Biochemist: Which surface of the target, a bacterial anti-sigma factor antagonist, does this nanobody cover? Both chains are numbered sequentially, with no antibody scheme.

Target: MFSMQLEPHGVVRLTGRLDASEADRAIDGLDAITGPVTLDCSNLEYISSAGLSVMLVTHRRLRAAGHALRLTNLQPRVRNVFTYAGLHRVLQIE

Starting nanobody: QVQLQESGGGLVQAGGSLRLSCAASGSISDSDIVGWYRQAPGKQREFVAISGIGILYYAGSVKGRFTISRDNAKNTVYLQMNSLEPEDTAVYYCNVYDGGNDYWGQGTQVTVSA

Structure prediction before any mutation:
């Protein structure tokens, strides 16, 4: 189960498991936000390589429009997935 | 500074194939993120394919039909496009992203006729 909750000021709270079955829907949901986006990952429990692609694709779109994508509150195990893939070098992870 | 030049576009009938090439003026490293984007008339530029740092991902509309690849020895990125549809008609842009800088090509026109 995966969900996204849009909150004020461009914050999107991610909950559950972001995998290949959810990746296209997640990209489409984030595409609705034309300004800067902050992902609150405090409830994100799992991410697959397809989920990492959501982050990279969204980052690329926002950067082209002059806006930041920020990821916050990653749980340690999920943060390790980003680091192992090398995404800590290209994404703003706080 | 890296400059990118796309080639291989053209006119093709629906169901056909094209292979786009993107030649880079400088080195493309394994850590660089390469991608293809497209822009149809009157529409915004949209994501097509992205590859790098263990990531390979395609837009849903092209999955199973398009393949991104690269040859770092030739500083070239490719997009193989099979089973083309009229909806694939667009200017296709190559992108290289090194984590700090974006490099874009000038684009190559792909036109798919019914």
């Amino acid at each position: 189960m995966f969900s996204m909750q849009l909150e004020p000021h461009g914050v999107v709270r991610l909950t559950g498991r972001l995998d290949a079955s959810e990746a296209d829907r997640a990209i489409d949901g984030l595409d609705a936000i034309t300004g800067p986006v902050t992902l609150d990952c405090s409830n994100l429990e799992y991410i697959s390589s397809a989920g990492l692609s959501v982050m990279l694709v969204t980052h690329r779109r926002l950067r082209a429009a002059g806006h930041a994508l920020r990821l916050t509150n990653l749980q340690p195990r999920v943060r390790n997935v980003f680091t192992y893939a090398g995404l800590h070098r290209v994404l703003q992870i706080e | 500074q890296v400059q990118l030049q796309e080639s291989g576009g053209g006119l093709v009938q629906a169901g056909g194939s094209l292979r786009l090439s993107c030649a880079a003026s400088g080195s493309i490293s394994d850590s660089d993120i390469v991608g293809w984007y497209r822009q149809a008339p009157g529409k915004q530029r949209e994501f097509v394919a992205i590859s790098g740092i263990g990531i390979l991902y395609y837009a849903g509309s092209v999955k199973g039909r398009f393949t991104i690849s690269r040859d770092n020895a030739k500083n070239t990125v490719y997009l193989q496009m099979n089973s083309l549809e009229p909806e694939d008609t667009a200017v296709y842009y190559c992108n290289v992203y090194d984590g700090g800088n974006d490099y874009w090509g000038q684009g190559t026109q792909v036109t798919v006729s019914a």

Structural biologist: It covers a mostly helical face. The nanobody's CDR1 and CDR2 meet a hydrophobic patch including target L52, L56 and L87. Its CDR3 lies against target H59, R60 and R63, while its Y57 and framework K63 reach target D24. All structures and binding effects here are computed, and none has been tested experimentally.

Biochemist: With the starting nanobody as the reference, what do G100Q and D102Q do in CDR3?

Structural biologist: The pair underperforms in silico. Binder G100 hydrogen-bonds through its backbone to target R63, and D102 forms salt bridges with target R60 and R63. The variant has no reliable pose. Neutral glutamine cannot form those salt bridges, a plausible cost, though the edits are not separated.

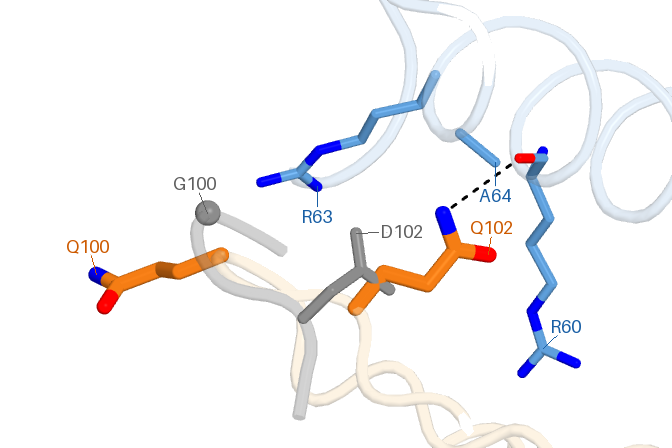
D102Q and G100Q near target R60, R63 and A64, with old side chains gray, new ones orange and target residues blue. The close-ups each come from a single predicted structure, whose polar contacts are dashed; the text goes by what most predictions agree on, which may be fewer bonds.

Biochemist: And Y57H in CDR2 with D102N?

Structural biologist: In silico, this underperforms too. Binder Y57 rests against target A23, I27 and S53 and hydrogen-bonds to D24. Histidine offers a smaller ring, and asparagine keeps aspartate's shape without its charge. Either could matter, but the pose is too uncertain to tell.

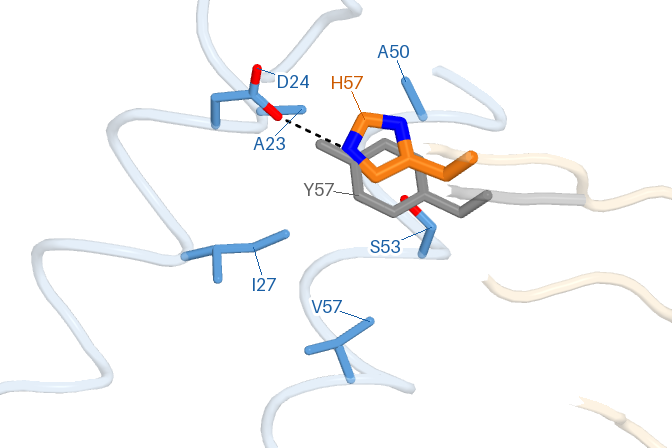
Y57H beside target A23, D24, I27 and S53.

Biochemist: What about G100A alone?

Structural biologist: It ties in silico, so the reference stays. The hydrogen bond to target R63 survives, as suits a bond made by the backbone. Elsewhere, binder I33 loses contact with target V90 at no evident cost.

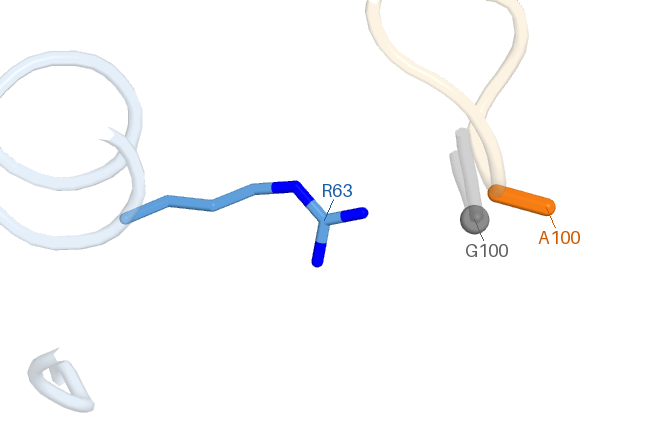
G100A beside target R63.

Biochemist: How do I55W and Y57H fare together?

Structural biologist: They underperform the reference in silico. Binder I55 nestles against target L52, S53 and L56, where tryptophan may be too bulky, while histidine again shrinks the ring near target I27. No dependable placement emerges to confirm either explanation.

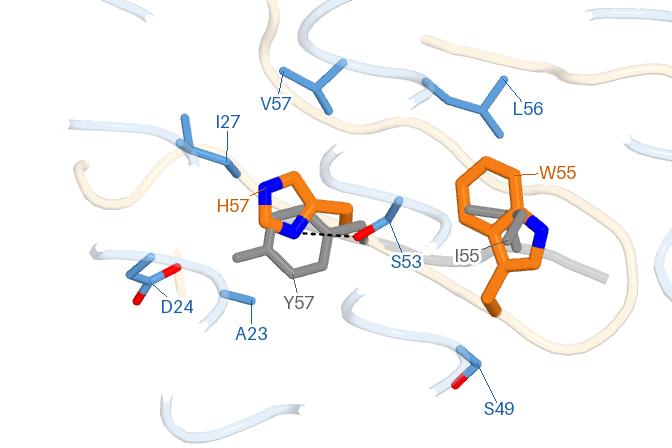
I55W and Y57H near target D24, I27, S53 and L56.

Biochemist: What happens in the trial of I55T with N95Q?

Structural biologist: It underperforms in silico, and its pose is unresolved. Threonine brings a hydroxyl to the target's leucine patch. Binder N95, in CDR3, hydrogen-bonds to target R60, and the longer glutamine might misplace that amide.

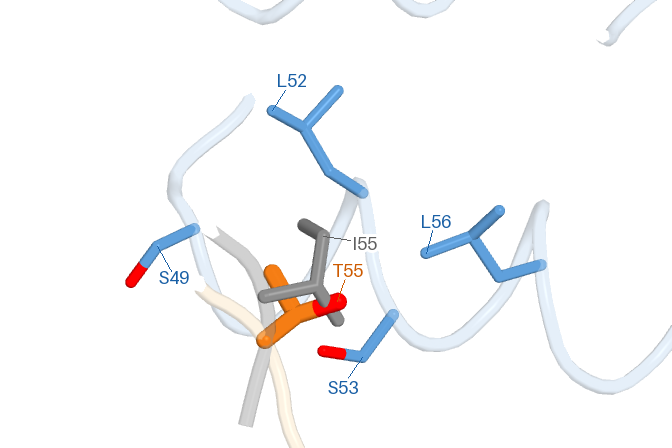
I55T beside target L52, S53 and L56.

Biochemist: What about I33L in CDR1 with I53G in CDR2?

Structural biologist: The reference outperforms that variant in silico. Binder I33 contacts target L56 and V90, and binder I53 contacts target L87. Leucine changes the branching and glycine removes a side chain, so hydrophobic packing may suffer, though the variant cannot be placed with confidence.

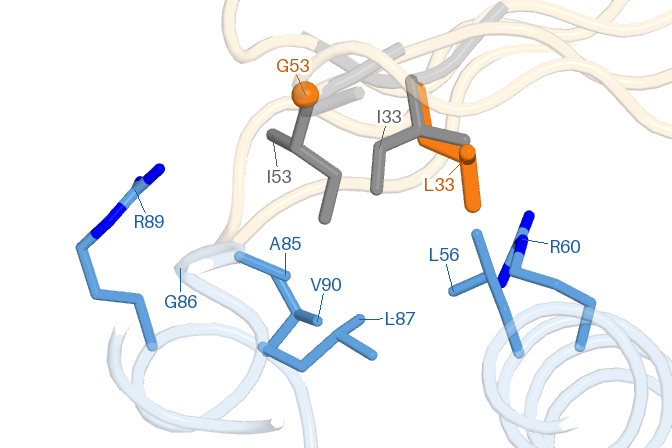
I33L and I53G laid onto the earlier design's pose, near target L56, L87 and V90.

Biochemist: What does G99F do in CDR3?

Structural biologist: It underperforms in silico by itself. Binder G99 only grazes target R89 and V90, yet phenylalanine leaves no trustworthy pose. Those contacts explain little; perhaps the loop needs glycine's flexibility or small size.

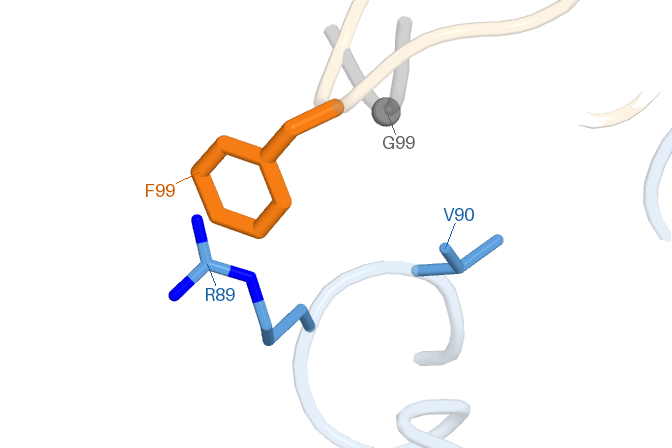
G99F beside target R89 and V90.

Biochemist: And I55V with G99K?

Structural biologist: That combination underperforms in silico, with no settled pose. Valine has less surface to offer target L52 and L56. Lysine replaces the same loop glycine and brings positive charge near target R89, so both edits are suspects.

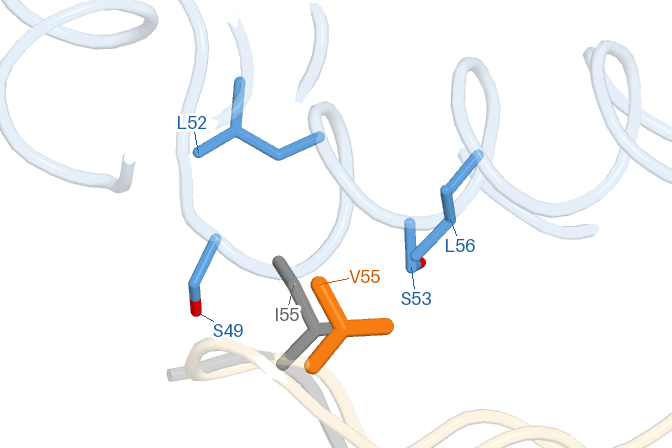
I55V beside target L52, S53 and L56.

Biochemist: How about S31K in CDR1 with Y57F?

Structural biologist: In silico, the pair underperforms. Binder S31 only brushes target R89, while phenylalanine lacks the hydroxyl that tyrosine can offer target D24. Without a credible pose, I cannot pin the result on that hydrogen bond.

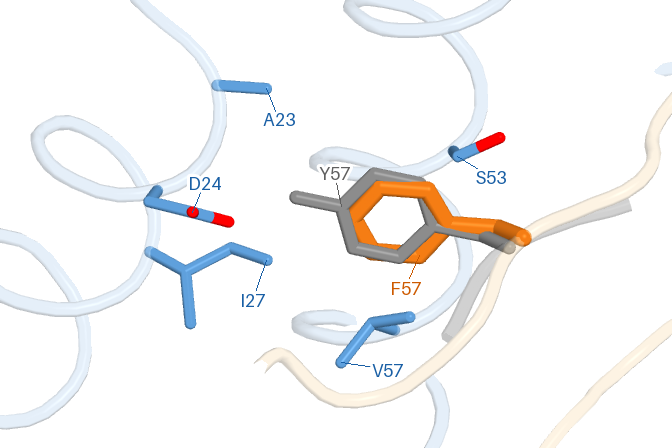
Y57F beside target A23, D24, I27 and S53.

Biochemist: What comes of L56N in CDR2 with D102Y?

Structural biologist: This trial underperforms in silico, and its placement is uncertain. Binder L56 has only marginal contact with target S53, whereas tyrosine removes the charge facing target R60 and R63. Each loss of D102 accompanies a poorer result, although always alongside another edit.

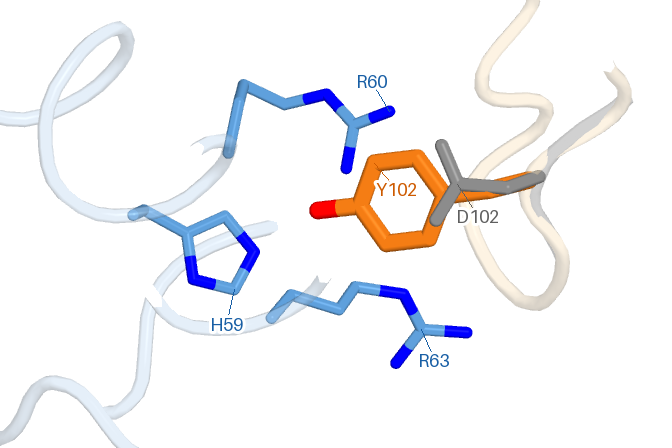
D102Y laid onto the earlier design's pose, near target H59, R60 and R63.

Biochemist: And S31K with G100Y?

Structural biologist: They match the reference in silico and are not kept. Binder K31 skims target R89 as serine does, and Y100 retains the backbone bond to target R63. Lysine seems tolerated here, which points toward Y57F as the earlier pair's problem.

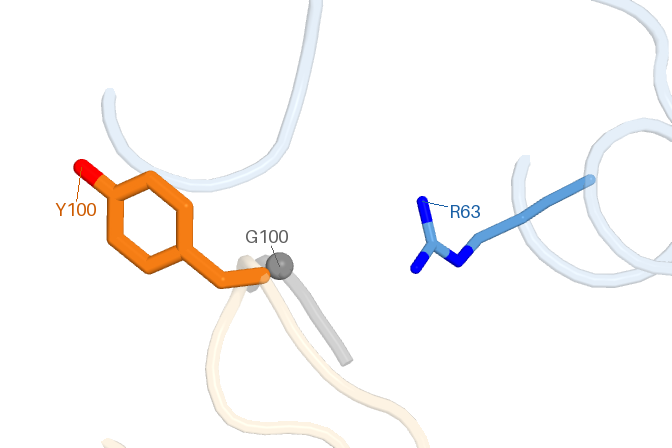
G100Y beside target R63.

Biochemist: What about G54I in CDR2 with G100R?

Structural biologist: This outperforms in silico, and both edits enter the reference. Binder G54 has no consistent target contact, but isoleucine reaches target L52, Y84 and A85. R100 keeps the backbone bond to target R63. Binder I53 shifts from target L87 to A85, and I33 loses target V90. The added hydrophobic contact is the likelier benefit, though neither edit is isolated.

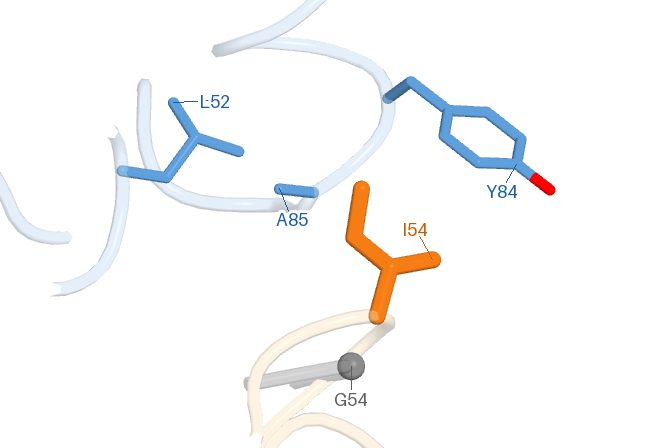
G54I beside target L52, Y84 and A85.

Biochemist: From there, what do D30S in CDR1 and L56K do?

Structural biologist: Together they outperform the reference in silico and are carried forward. Binder position 30 makes no lasting contact before or after, and binder 56 still just grazes target S53. Binder F47 even loses target V57, and binder Y57 loses target A23. The contacts do not explain this gain.

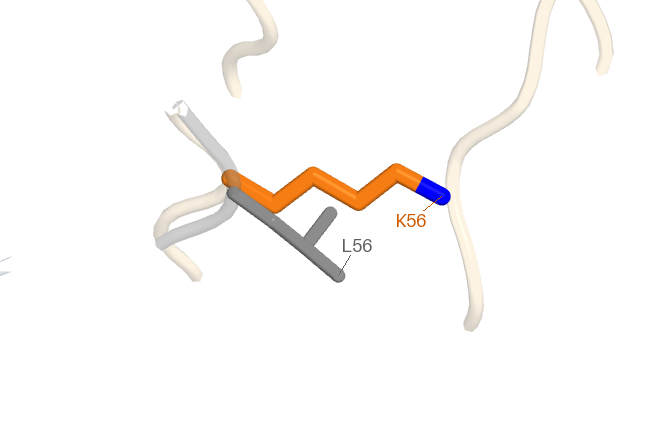
L56K, with no target residue close enough to be drawn.

Biochemist: How does I33G with I53Y fare?

Structural biologist: It underperforms in silico by a wide margin, with no convincing pose. Glycine removes the side chain meeting target L56, and tyrosine puts a large ring where isoleucine meets target A85. A cavity, crowding or both could be responsible.

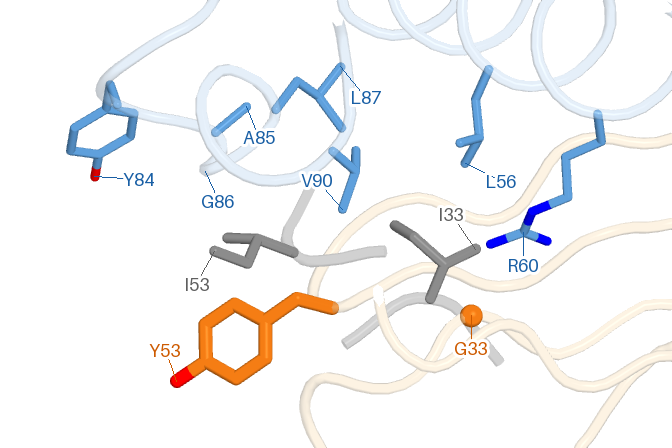
I33G and I53Y near target L56, Y84, A85 and L87.

Biochemist: And I55L with N95D?

Structural biologist: They underperform heavily in silico. Binder I55 now touches target L87 as well as L52, S53 and L56, and leucine may fit that hollow differently. Aspartate might seem a good partner for target R60, which N95 hydrogen-bonds to, but no reliable pose supports that. The cause could be either edit.

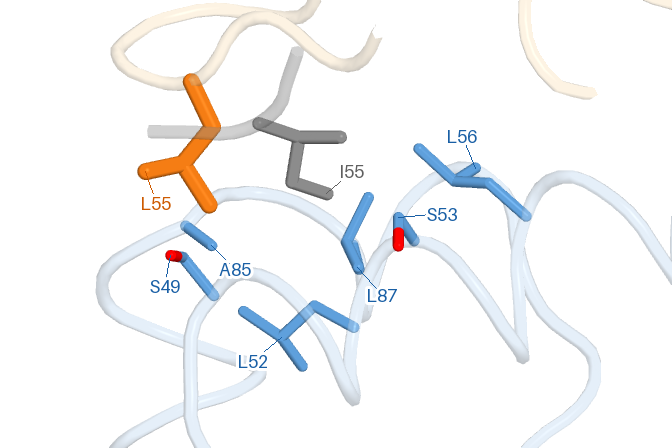
I55L beside target L52, S53, L56 and L87.

Biochemist: What does I33E do alone?

Structural biologist: In silico, it underperforms severely and loses any well-defined pose. Binder I33 lies against target L56, and burying a carboxylate beside a leucine is probably costly. This position appears to need a well-fitting hydrophobic side chain.

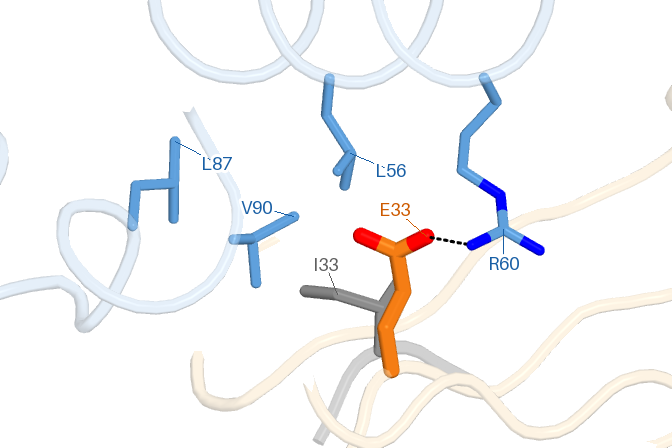
I33E near target L56, R60, L87 and V90.

Biochemist: And Y57W?

Structural biologist: It outperforms in silico and joins the reference. Binder Y57 at this stage hydrogen-bonds to target D24 and contacts I27, S53 and V57. Tryptophan gives up the bond, keeps the other contacts and adds target A23. The broader ring apparently repays the lost bond, which phenylalanine and histidine may be too small to do.

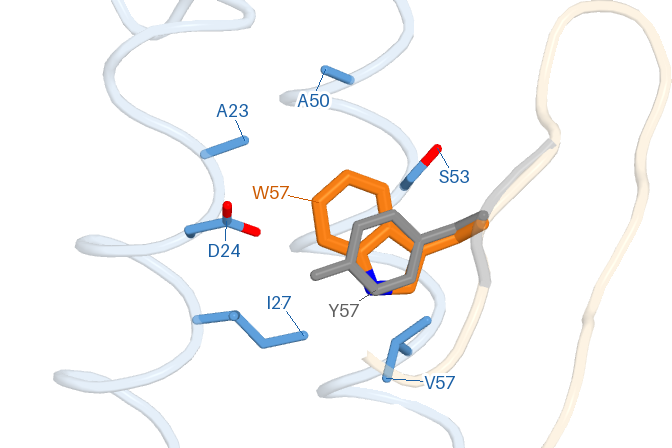
Y57W beside target A23, D24, I27, S53 and V57.

Biochemist: What about I53W?

Structural biologist: That one underperforms in silico. Like isoleucine, tryptophan contacts target A85, but its neighbors rearrange. Binder I33, I50 and I55 gain contact with target V90, R60 and S49, respectively. However, binder I54 loses target L52, and the hydrogen bonds from binder Y97 to target R63 and from binder D98's backbone to target R89 disappear. The bulk seems to shift the interface unfavorably.

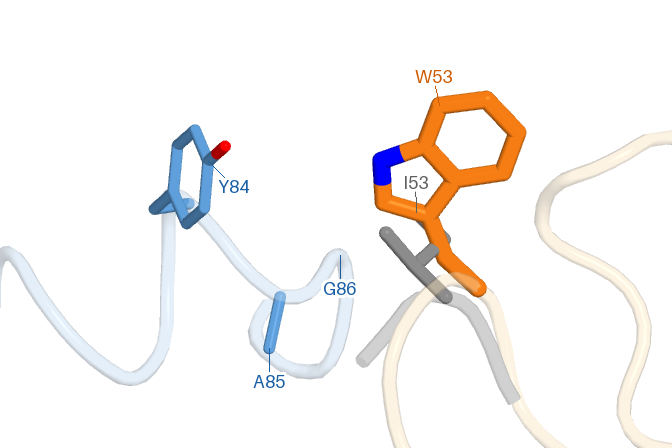
I53W beside target Y84, A85 and G86.

Biochemist: And I50L in CDR2 with R100H?

Structural biologist: The variant greatly underperforms in silico, with no dependable pose. Binder I50 sits against target L56, and R100 bonds to target R63 through its backbone. Since position 100 accepts several side chains, altered branching at 50 is my main suspect, but histidine is not cleared.

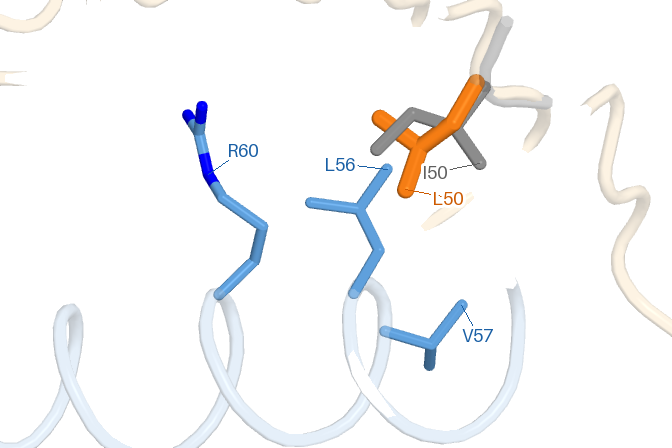
I50L beside target L56, V57 and R60.

Biochemist: Which design comes out best overall?

Structural biologist: The one carrying D30S, G54I, L56K, Y57W and G100R. It far outperforms the start in silico, and its predicted interface is moderately confident.

Final nanobody: QVQLQESGGGLVQAGGSLRLSCAASGSISSSDIVGWYRQAPGKQREFVAISGIIIKWYAGSVKGRFTISRDNAKNTVYLQMNSLEPEDTAVYYCNVYDGRNDYWGQGTQVTVSA

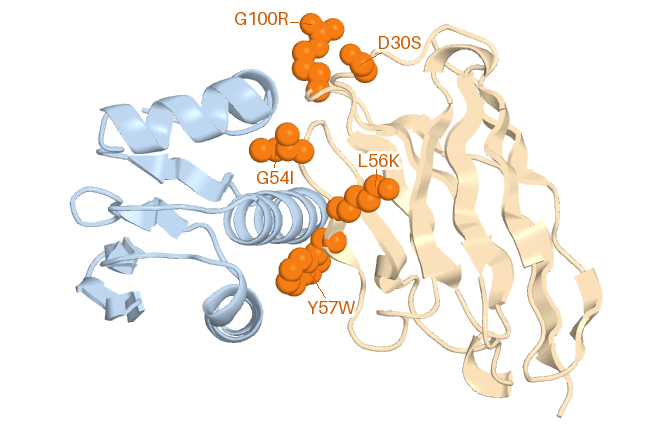
The final complex, with the target pale blue, the binder pale orange and side chains that differ from the start as orange spheres.

Biochemist: So what does this target want from a binder?

Structural biologist: The predictions favor closely fitted hydrophobic side chains: isoleucines at binder 33, 50, 53, 54 and 55 covering target L52, L56, Y84, A85 and L87, and a broad tryptophan at binder 57 against target A23, I27, S53 and V57.

Around that core they favor complementary polar groups. Binder D102 pairs with target R60 and R63, and binder K63 with target D24. Binder N95 hydrogen-bonds to target R60, Y97 to target H59 and R63, and S31 and the D98 backbone to target R89. Binder 100 bonds through its backbone, leaving some choice of side chain.

They argue against negative charge at binder 33, a bulky ring at 53 and replacing G99. More tentatively, since the evidence comes from paired edits, they disfavor neutralizing D102, shrinking the ring at 57 and reshaping I50 or I55.